A nanobody against tubulin-specific chaperone A

The surface this nanobody covers is helical and heavily charged, with lysines, arginines and glutamates surrounding a small patch of cysteine, tyrosine and methionine. It belongs to tubulin-specific chaperone A from Spirurina, and the sequence here may be one domain of that protein. All structures and binding effects below are model predictions, so experiments could show something different.

Target: MADAALLKEVNIKTGIVKRLVKELACYKKEAEKEESKLKSMKADPKADEYLVKKQAEVLQDTRQMIPNCTQRVVKALEDLKKVSFLELPS

Starting nanobody: QVQLVESGGGLVQPGGSLRLSCAASGFTIRIGDAGWYRQAPGKQRELVARFFEGGRPLYADSVKGRFTISGDNAKNTVYLQMNSLKPEDTAVYYCNADIYDDDGGGGEQDYWGQGTQVTVSS

Numbering runs sequentially along each chain and follows no antibody scheme. At the start, the binder's CDR2 covers the less polar patch: F52 rests on target E23, C26 and Y27, L58 on C26, Y27 and E30, and R56 reaches Y27, T62 and M65. Binder D33 and D98 form salt bridges with target K22, which also has binder R50 nearby. In CDR3, Y100 lies against target R19 and D103 pairs with target K8. Every mutation is in the binder, and each variant is built on and compared with the working design, the best one so far.

1. Q: Should we expect D33Q with E53D to boost binding? A: No, a steep decline is predicted. In CDR1, Q33 lacks the charge that pairs D33 with target K22. In CDR2, D53 shortens a side chain that only grazes target E23 and R72. The variant cannot be placed reliably on the target, and we cannot tell which mutation is responsible.

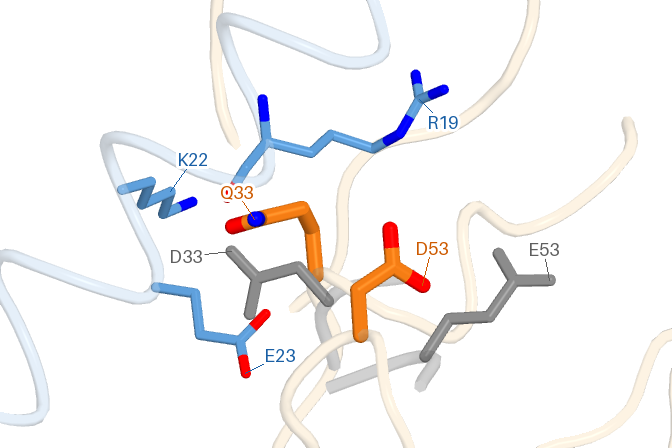
D33Q and E53D overlaid on the working design's pose near target R19, K22 and E23, with old side chains gray, new ones orange and target residues blue. Throughout, dashed lines are the polar contacts of just the one model drawn; the description keeps to bonds found in a majority of the models.

2. Q: What is the predicted effect of D33G with Y59L? A: Neutral. Glycine gives up the salt bridge to target K22, while position 59 in CDR2 brushes target E30 as either tyrosine or leucine. Binder D98 now leans on K22, and binder R56 loses its hydrogen bond to target T62. The D33 bridge seems dispensable here, unless other changes compensate. We keep the starting design.

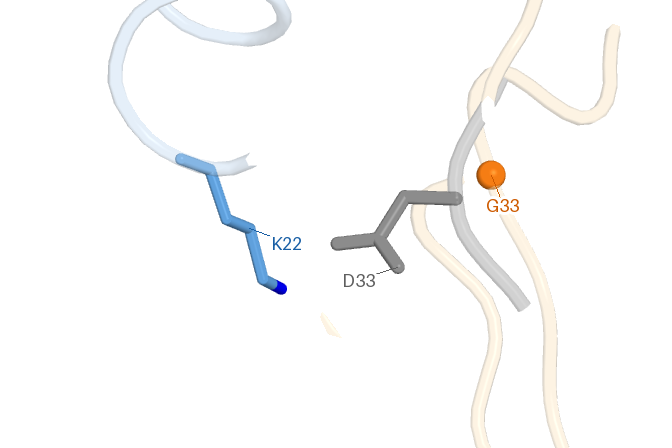
D33G beside target K22.

3. Q: Is G54R a help, a hindrance, or neither? A: A hindrance, by prediction. G54 in CDR2 sits at the edge of target R72, and with arginine there the complex has no dependable arrangement. A large side chain may not fit where glycine does, and this one also brings positive charge toward another arginine.

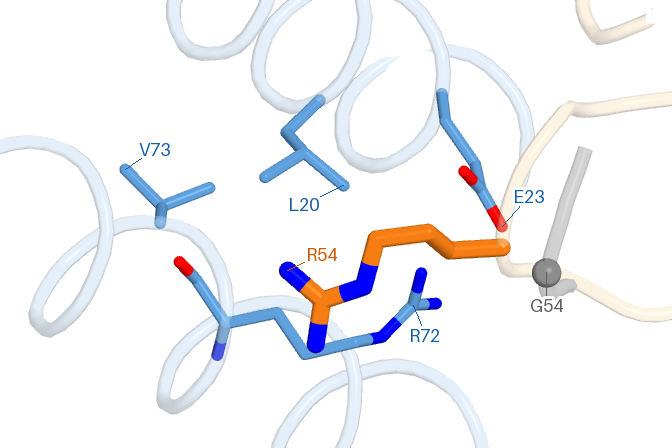
G54R overlaid on the working design's pose, with target L20, E23, R72 and V73.

4. Q: How would binding shift if the binder took on R50W and F52L? A: It is predicted to weaken greatly. In CDR2, W50 removes a positive charge near target K22 but adds a bulky ring system, while L52 replaces the aromatic ring lying on target E23, C26 and Y27. No trustworthy placement emerges. Crowding at 50 or lost packing at 52 could each be the cause.

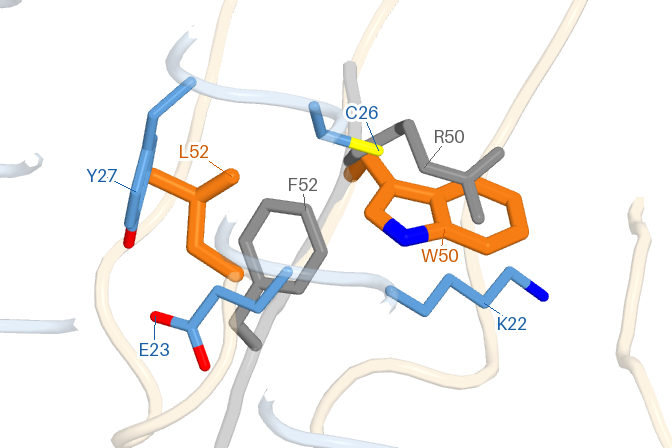
R50W and F52L overlaid on the working design's pose, with target K22, E23, C26 and Y27.

5. Q: Suppose E53R and Y100W were introduced. What would happen to binding? A: It is expected to fall sharply. E53R reverses a charge near target E23 and R72, and Y100W enlarges the ring resting on target R19. The binder's position becomes uncertain, so there are no new contacts to interpret. Repulsion from the target's arginines and excess bulk are both plausible.

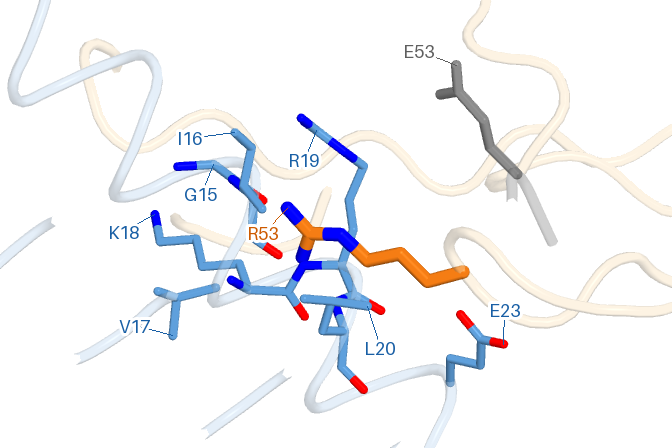
E53R overlaid on the working design's pose, with target residues including I16, R19, L20 and E23.

6. Q: Should we expect R50L to boost binding? A: Yes, a large boost is predicted. R50 holds a positive charge close to target K22, whereas leucine is neutral, compact and lightly touches target C26. Relief of that repulsion is the likely reason. Binder D98 loses its salt bridge to K22, framework D61 gains one with target K33, and binder D33 now lies against target R19. This variant becomes the working design.

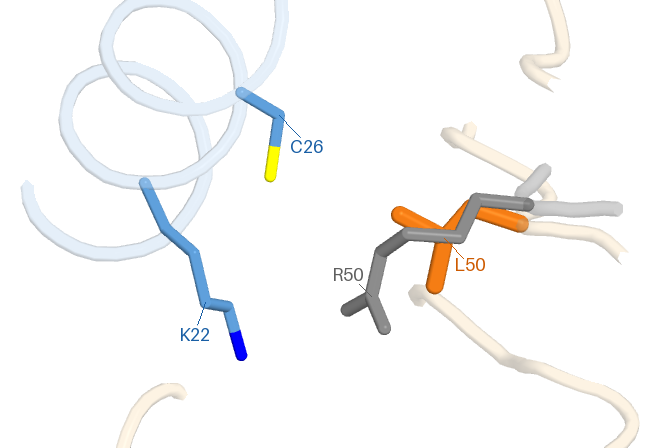
R50L with target K22 and C26.

7. Q: What is the predicted effect of D33S? A: Negative. Aspartate rests on target R19, but serine only skims target K22, and binder D103 loses its salt bridge to target K8. An acid may suit these basic surroundings. Yet glycine was tolerated alongside Y59L before R50L, so what position 33 needs may depend on its neighbors.

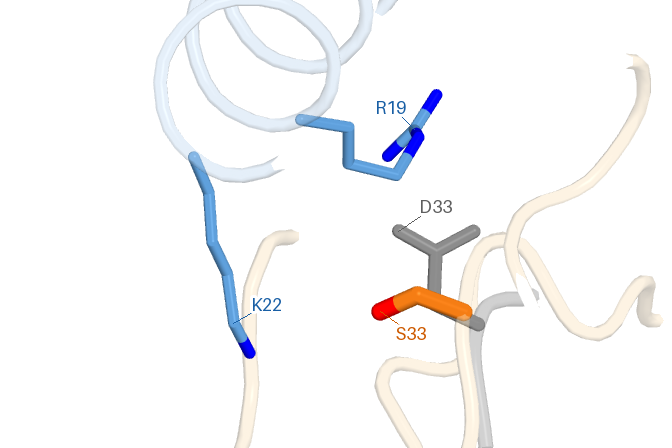
D33S with target R19 and K22.

8. Q: What is the verdict on G54Y with L58N: help, hindrance, or neither? A: A serious hindrance, the prediction says. Y54 makes only glancing contact with target E23 and R72. N58 trades leucine's packing across target C26, Y27 and E30 for a hydrogen bond to E30. Binder R56 gains a salt bridge to E30 as framework K64 loses one, and binder F52 leaves Y27. Polar gains may be poor payment for lost packing, though bulk at 54 could also be at fault.

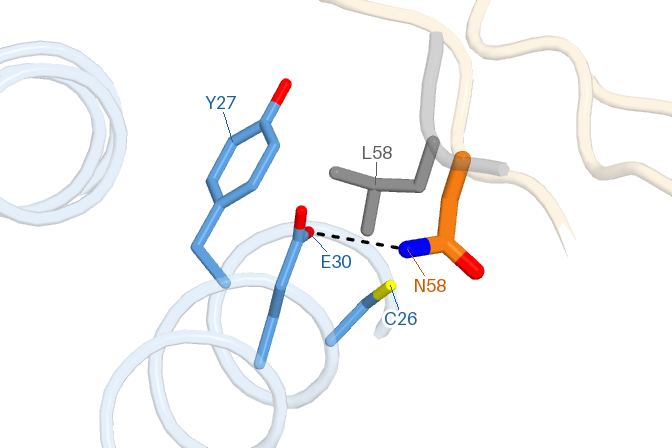
L58N with target C26, Y27 and E30.

9. Q: How would binding shift with F52W and G55S? A: It would weaken a great deal, according to the prediction. Tryptophan enlarges the ring on target E23, C26 and Y27, and serine adds a side chain where CDR2 passes close to target E23, Y27 and R72. The variant finds no convincing position. A snug fit could be upset by either mutation.

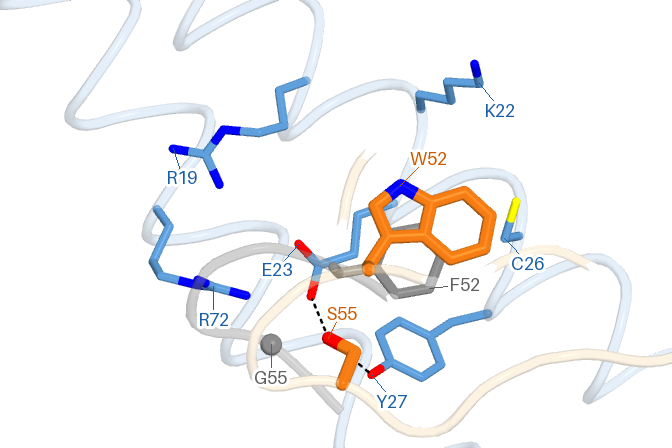
F52W and G55S with target R19, K22, E23, C26, Y27 and R72.

10. Q: Suppose D33E were introduced. What would happen? A: Binding is predicted to weaken. The longer acid leaves target R19 to lie against K22 and form a salt bridge with it. Meanwhile binder F52 loses target Y27, and binder K64 loses its bridge to target E34. Reaching K22 may shift the binder at the expense of better contacts, so keeping the charge is not enough.

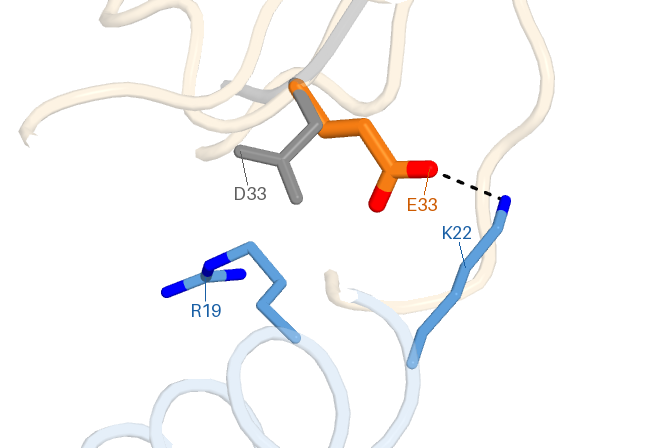
D33E with target R19 and K22.

11. Q: Should we expect D103W to boost binding? A: No, little change is predicted. Tryptophan still lies against target K8 but swaps the salt bridge for a backbone hydrogen bond with target N11, while binder D33 comes away from target R19. This part of CDR3 appears tolerant, perhaps because lysine's long hydrocarbon stem can also support a ring. The working design keeps D103.

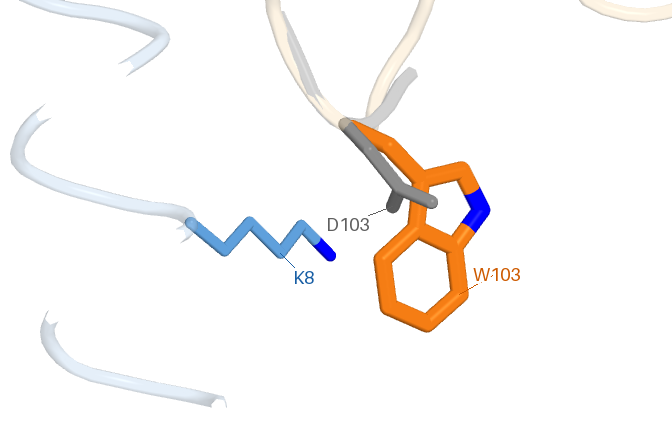
D103W beside target K8.

12. Q: What is the predicted effect of D33E with E53L? A: Negative. E33 again moves from target R19 to a salt bridge with K22, and L53 keeps just a faint touch on target R72, losing E23. Binder F52 loses target Y27, and binder D103 loses its bridge to target K8. The result resembles D33E alone, so leucine at 53 offers no evident rescue.

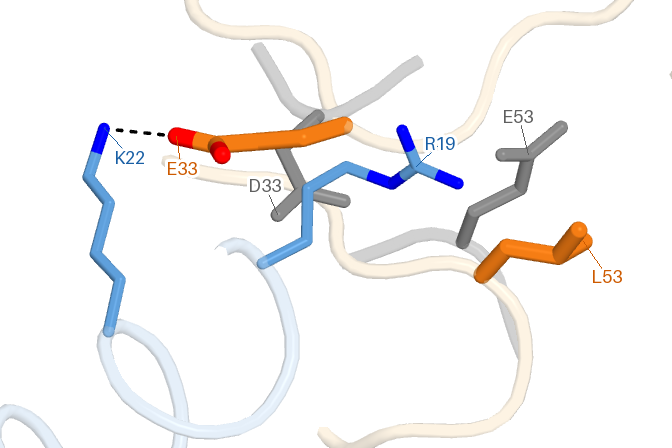
D33E and E53L with target R19 and K22.

13. Q: Would L58R with G105Y be a help, a hindrance, or neither? A: A major hindrance is predicted. R58 keeps target Y27 and E30, adding a salt bridge to E30 and a hydrogen bond to T62, but gives up C26. In CDR3, Y105 settles on target N11, which glycine only grazes. Binder R56 stops packing against Y27, E53 pairs with target R19, and D61 switches from target K33 to K37. The new polar contacts may not offset poorer cover of C26 and Y27, though Y105 could share the blame.

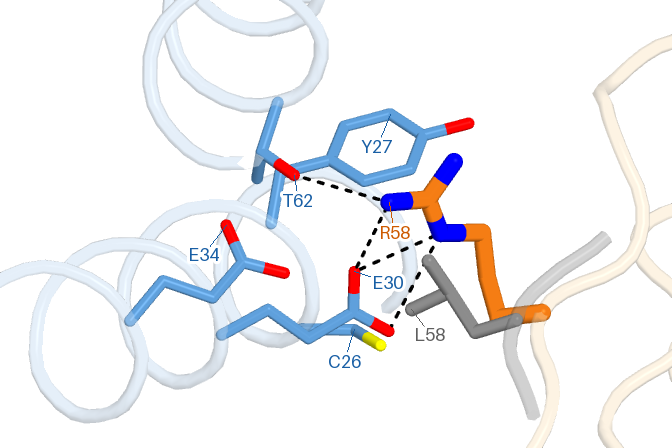
L58R with target C26, Y27, E30, E34 and T62.

14. Q: How would binding shift if the binder took on F52M? A: It is expected to weaken severely. Methionine is hydrophobic too, but it is flexible and lacks the flat ring that covers target E23, C26 and Y27. This mutation alone leaves the complex without a reliable arrangement. The shape of phenylalanine probably matters, which also fits the variants carrying leucine or tryptophan here.

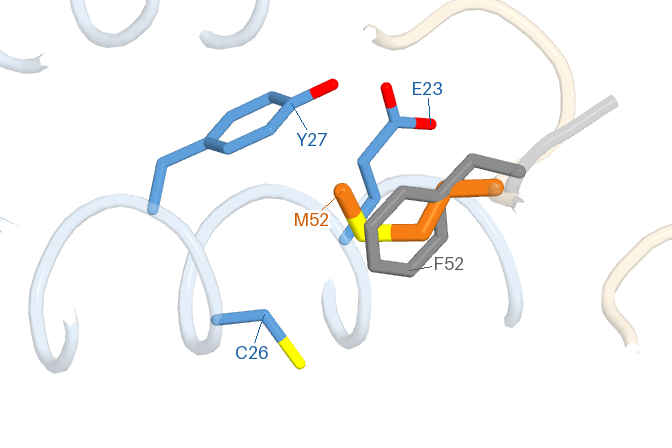
F52M overlaid on the working design's pose, with target E23, C26 and Y27.

15. Q: Suppose G55R and R56W were introduced. What would become of binding? A: A steep drop is predicted. R56 lies against target Y27 and M65 and makes a backbone hydrogen bond with Y27, while G55 sits near target E23, Y27 and R72. With both replaced, the binder cannot be placed with confidence. Two bulky newcomers may distort the loop, but their effects cannot be separated.

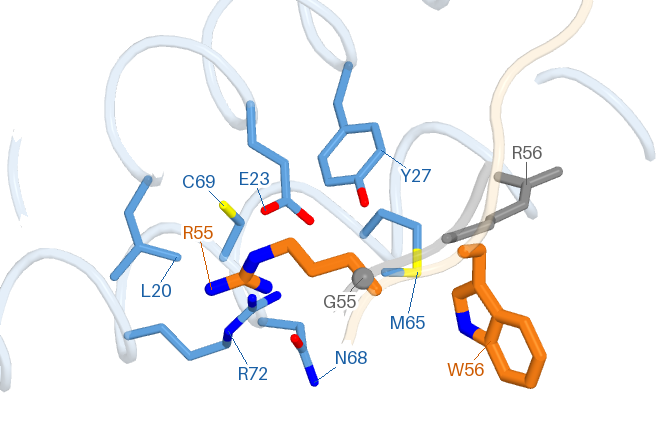
G55R and R56W overlaid on the working design's pose, with target residues including E23, Y27, M65 and R72.

16. Q: Should we expect D33E with L58M to boost binding? A: No, the prediction is a large decline. E33 bridges to target K22 as before, and binder F52 again loses target Y27. M58 holds on to target C26 but not Y27 or E30. Since D33E alone costs less, methionine probably adds harm by covering less of the helix than leucine does.

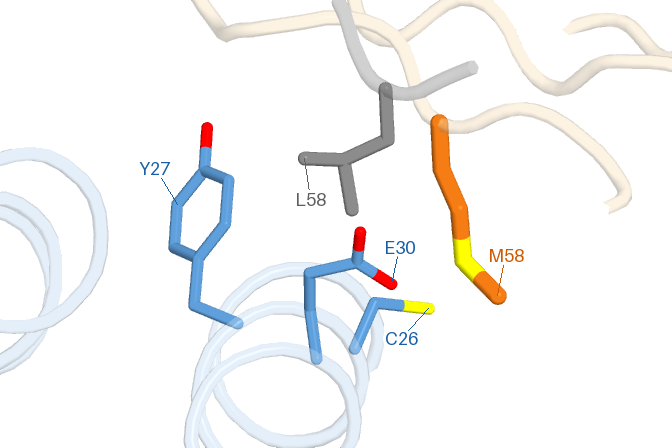
L58M with target C26, Y27 and E30.

17. Q: What, briefly, is the predicted effect of L58F with G106P? A: Strongly negative. F58 also retains only target C26, and binder F52 loses target Y27, although binder R56 gains a salt bridge to E30. In CDR3, proline loses glycine's light contact with target K18 and R19. A stiffer loop may contribute, but every replacement for L58 has dropped part of its packing.

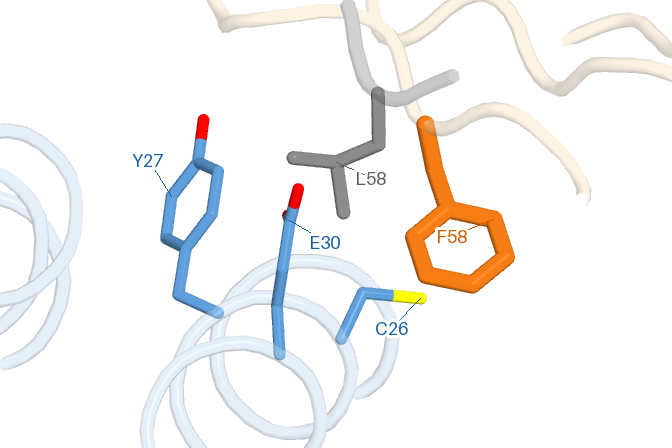
L58F with target C26, Y27 and E30.

18. Q: What is the verdict on Y100L with G107I: help, hindrance, or neither? A: A help, by prediction. L100 rests on target R19 just as tyrosine does, while I107 loses glycine's slight contact with target K18, R19 and K22. Binder D33 moves off R19 and nearer the like-charged target E23. These contacts do not explain the gain, and neither mutation can claim it alone. Both enter the working design.

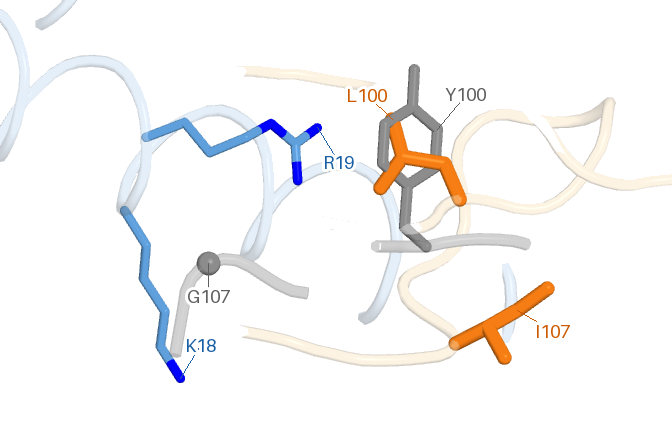
Y100L and G107I with target K18 and R19.

The best design overall carries R50L, Y100L and G107I. It is predicted to bind far better than the start, with moderate confidence in its modelled interface.

Final nanobody: QVQLVESGGGLVQPGGSLRLSCAASGFTIRIGDAGWYRQAPGKQRELVALFFEGGRPLYADSVKGRFTISGDNAKNTVYLQMNSLKPEDTAVYYCNADILDDDGGGIEQDYWGQGTQVTVSS

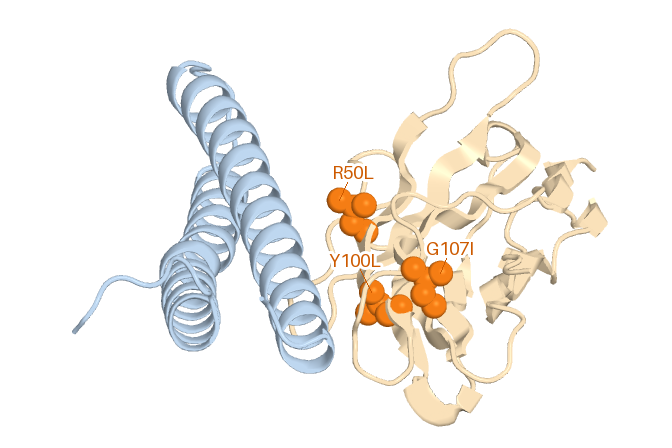
The whole final complex, with the target pale blue, the binder pale orange and side chains that differ from the start as orange spheres.

So what does this target want? The predictions favor close cover of its C26 and Y27 patch by CDR2: a phenylalanine ring at binder position 52, a branched leucine at 58, and R56 lying against target Y27 and M65 with a hydrogen bond to T62. The case for F52 is the firmest, since the others are only changed in pairs. At position 50, near target K22, they favor a modest, uncharged side chain such as leucine.

Around that core, the final model pairs binder D61 with target K33, K64 with E30 and E34, and D101 with K8, though none of those binder positions is tested. Leucine at 100 serves against target R19, in company with I107. Position 103 accepts acid or aromatic, and position 33 does better as aspartate than as serine or glutamate.

The predictions argue against positive charge beside target K22 and, more tentatively, against replacing the glycines at binder positions 54 and 55. They also discourage trading packing on C26 and Y27 for an extra salt bridge or hydrogen bond, an exchange that repeatedly accompanies weaker predicted binding.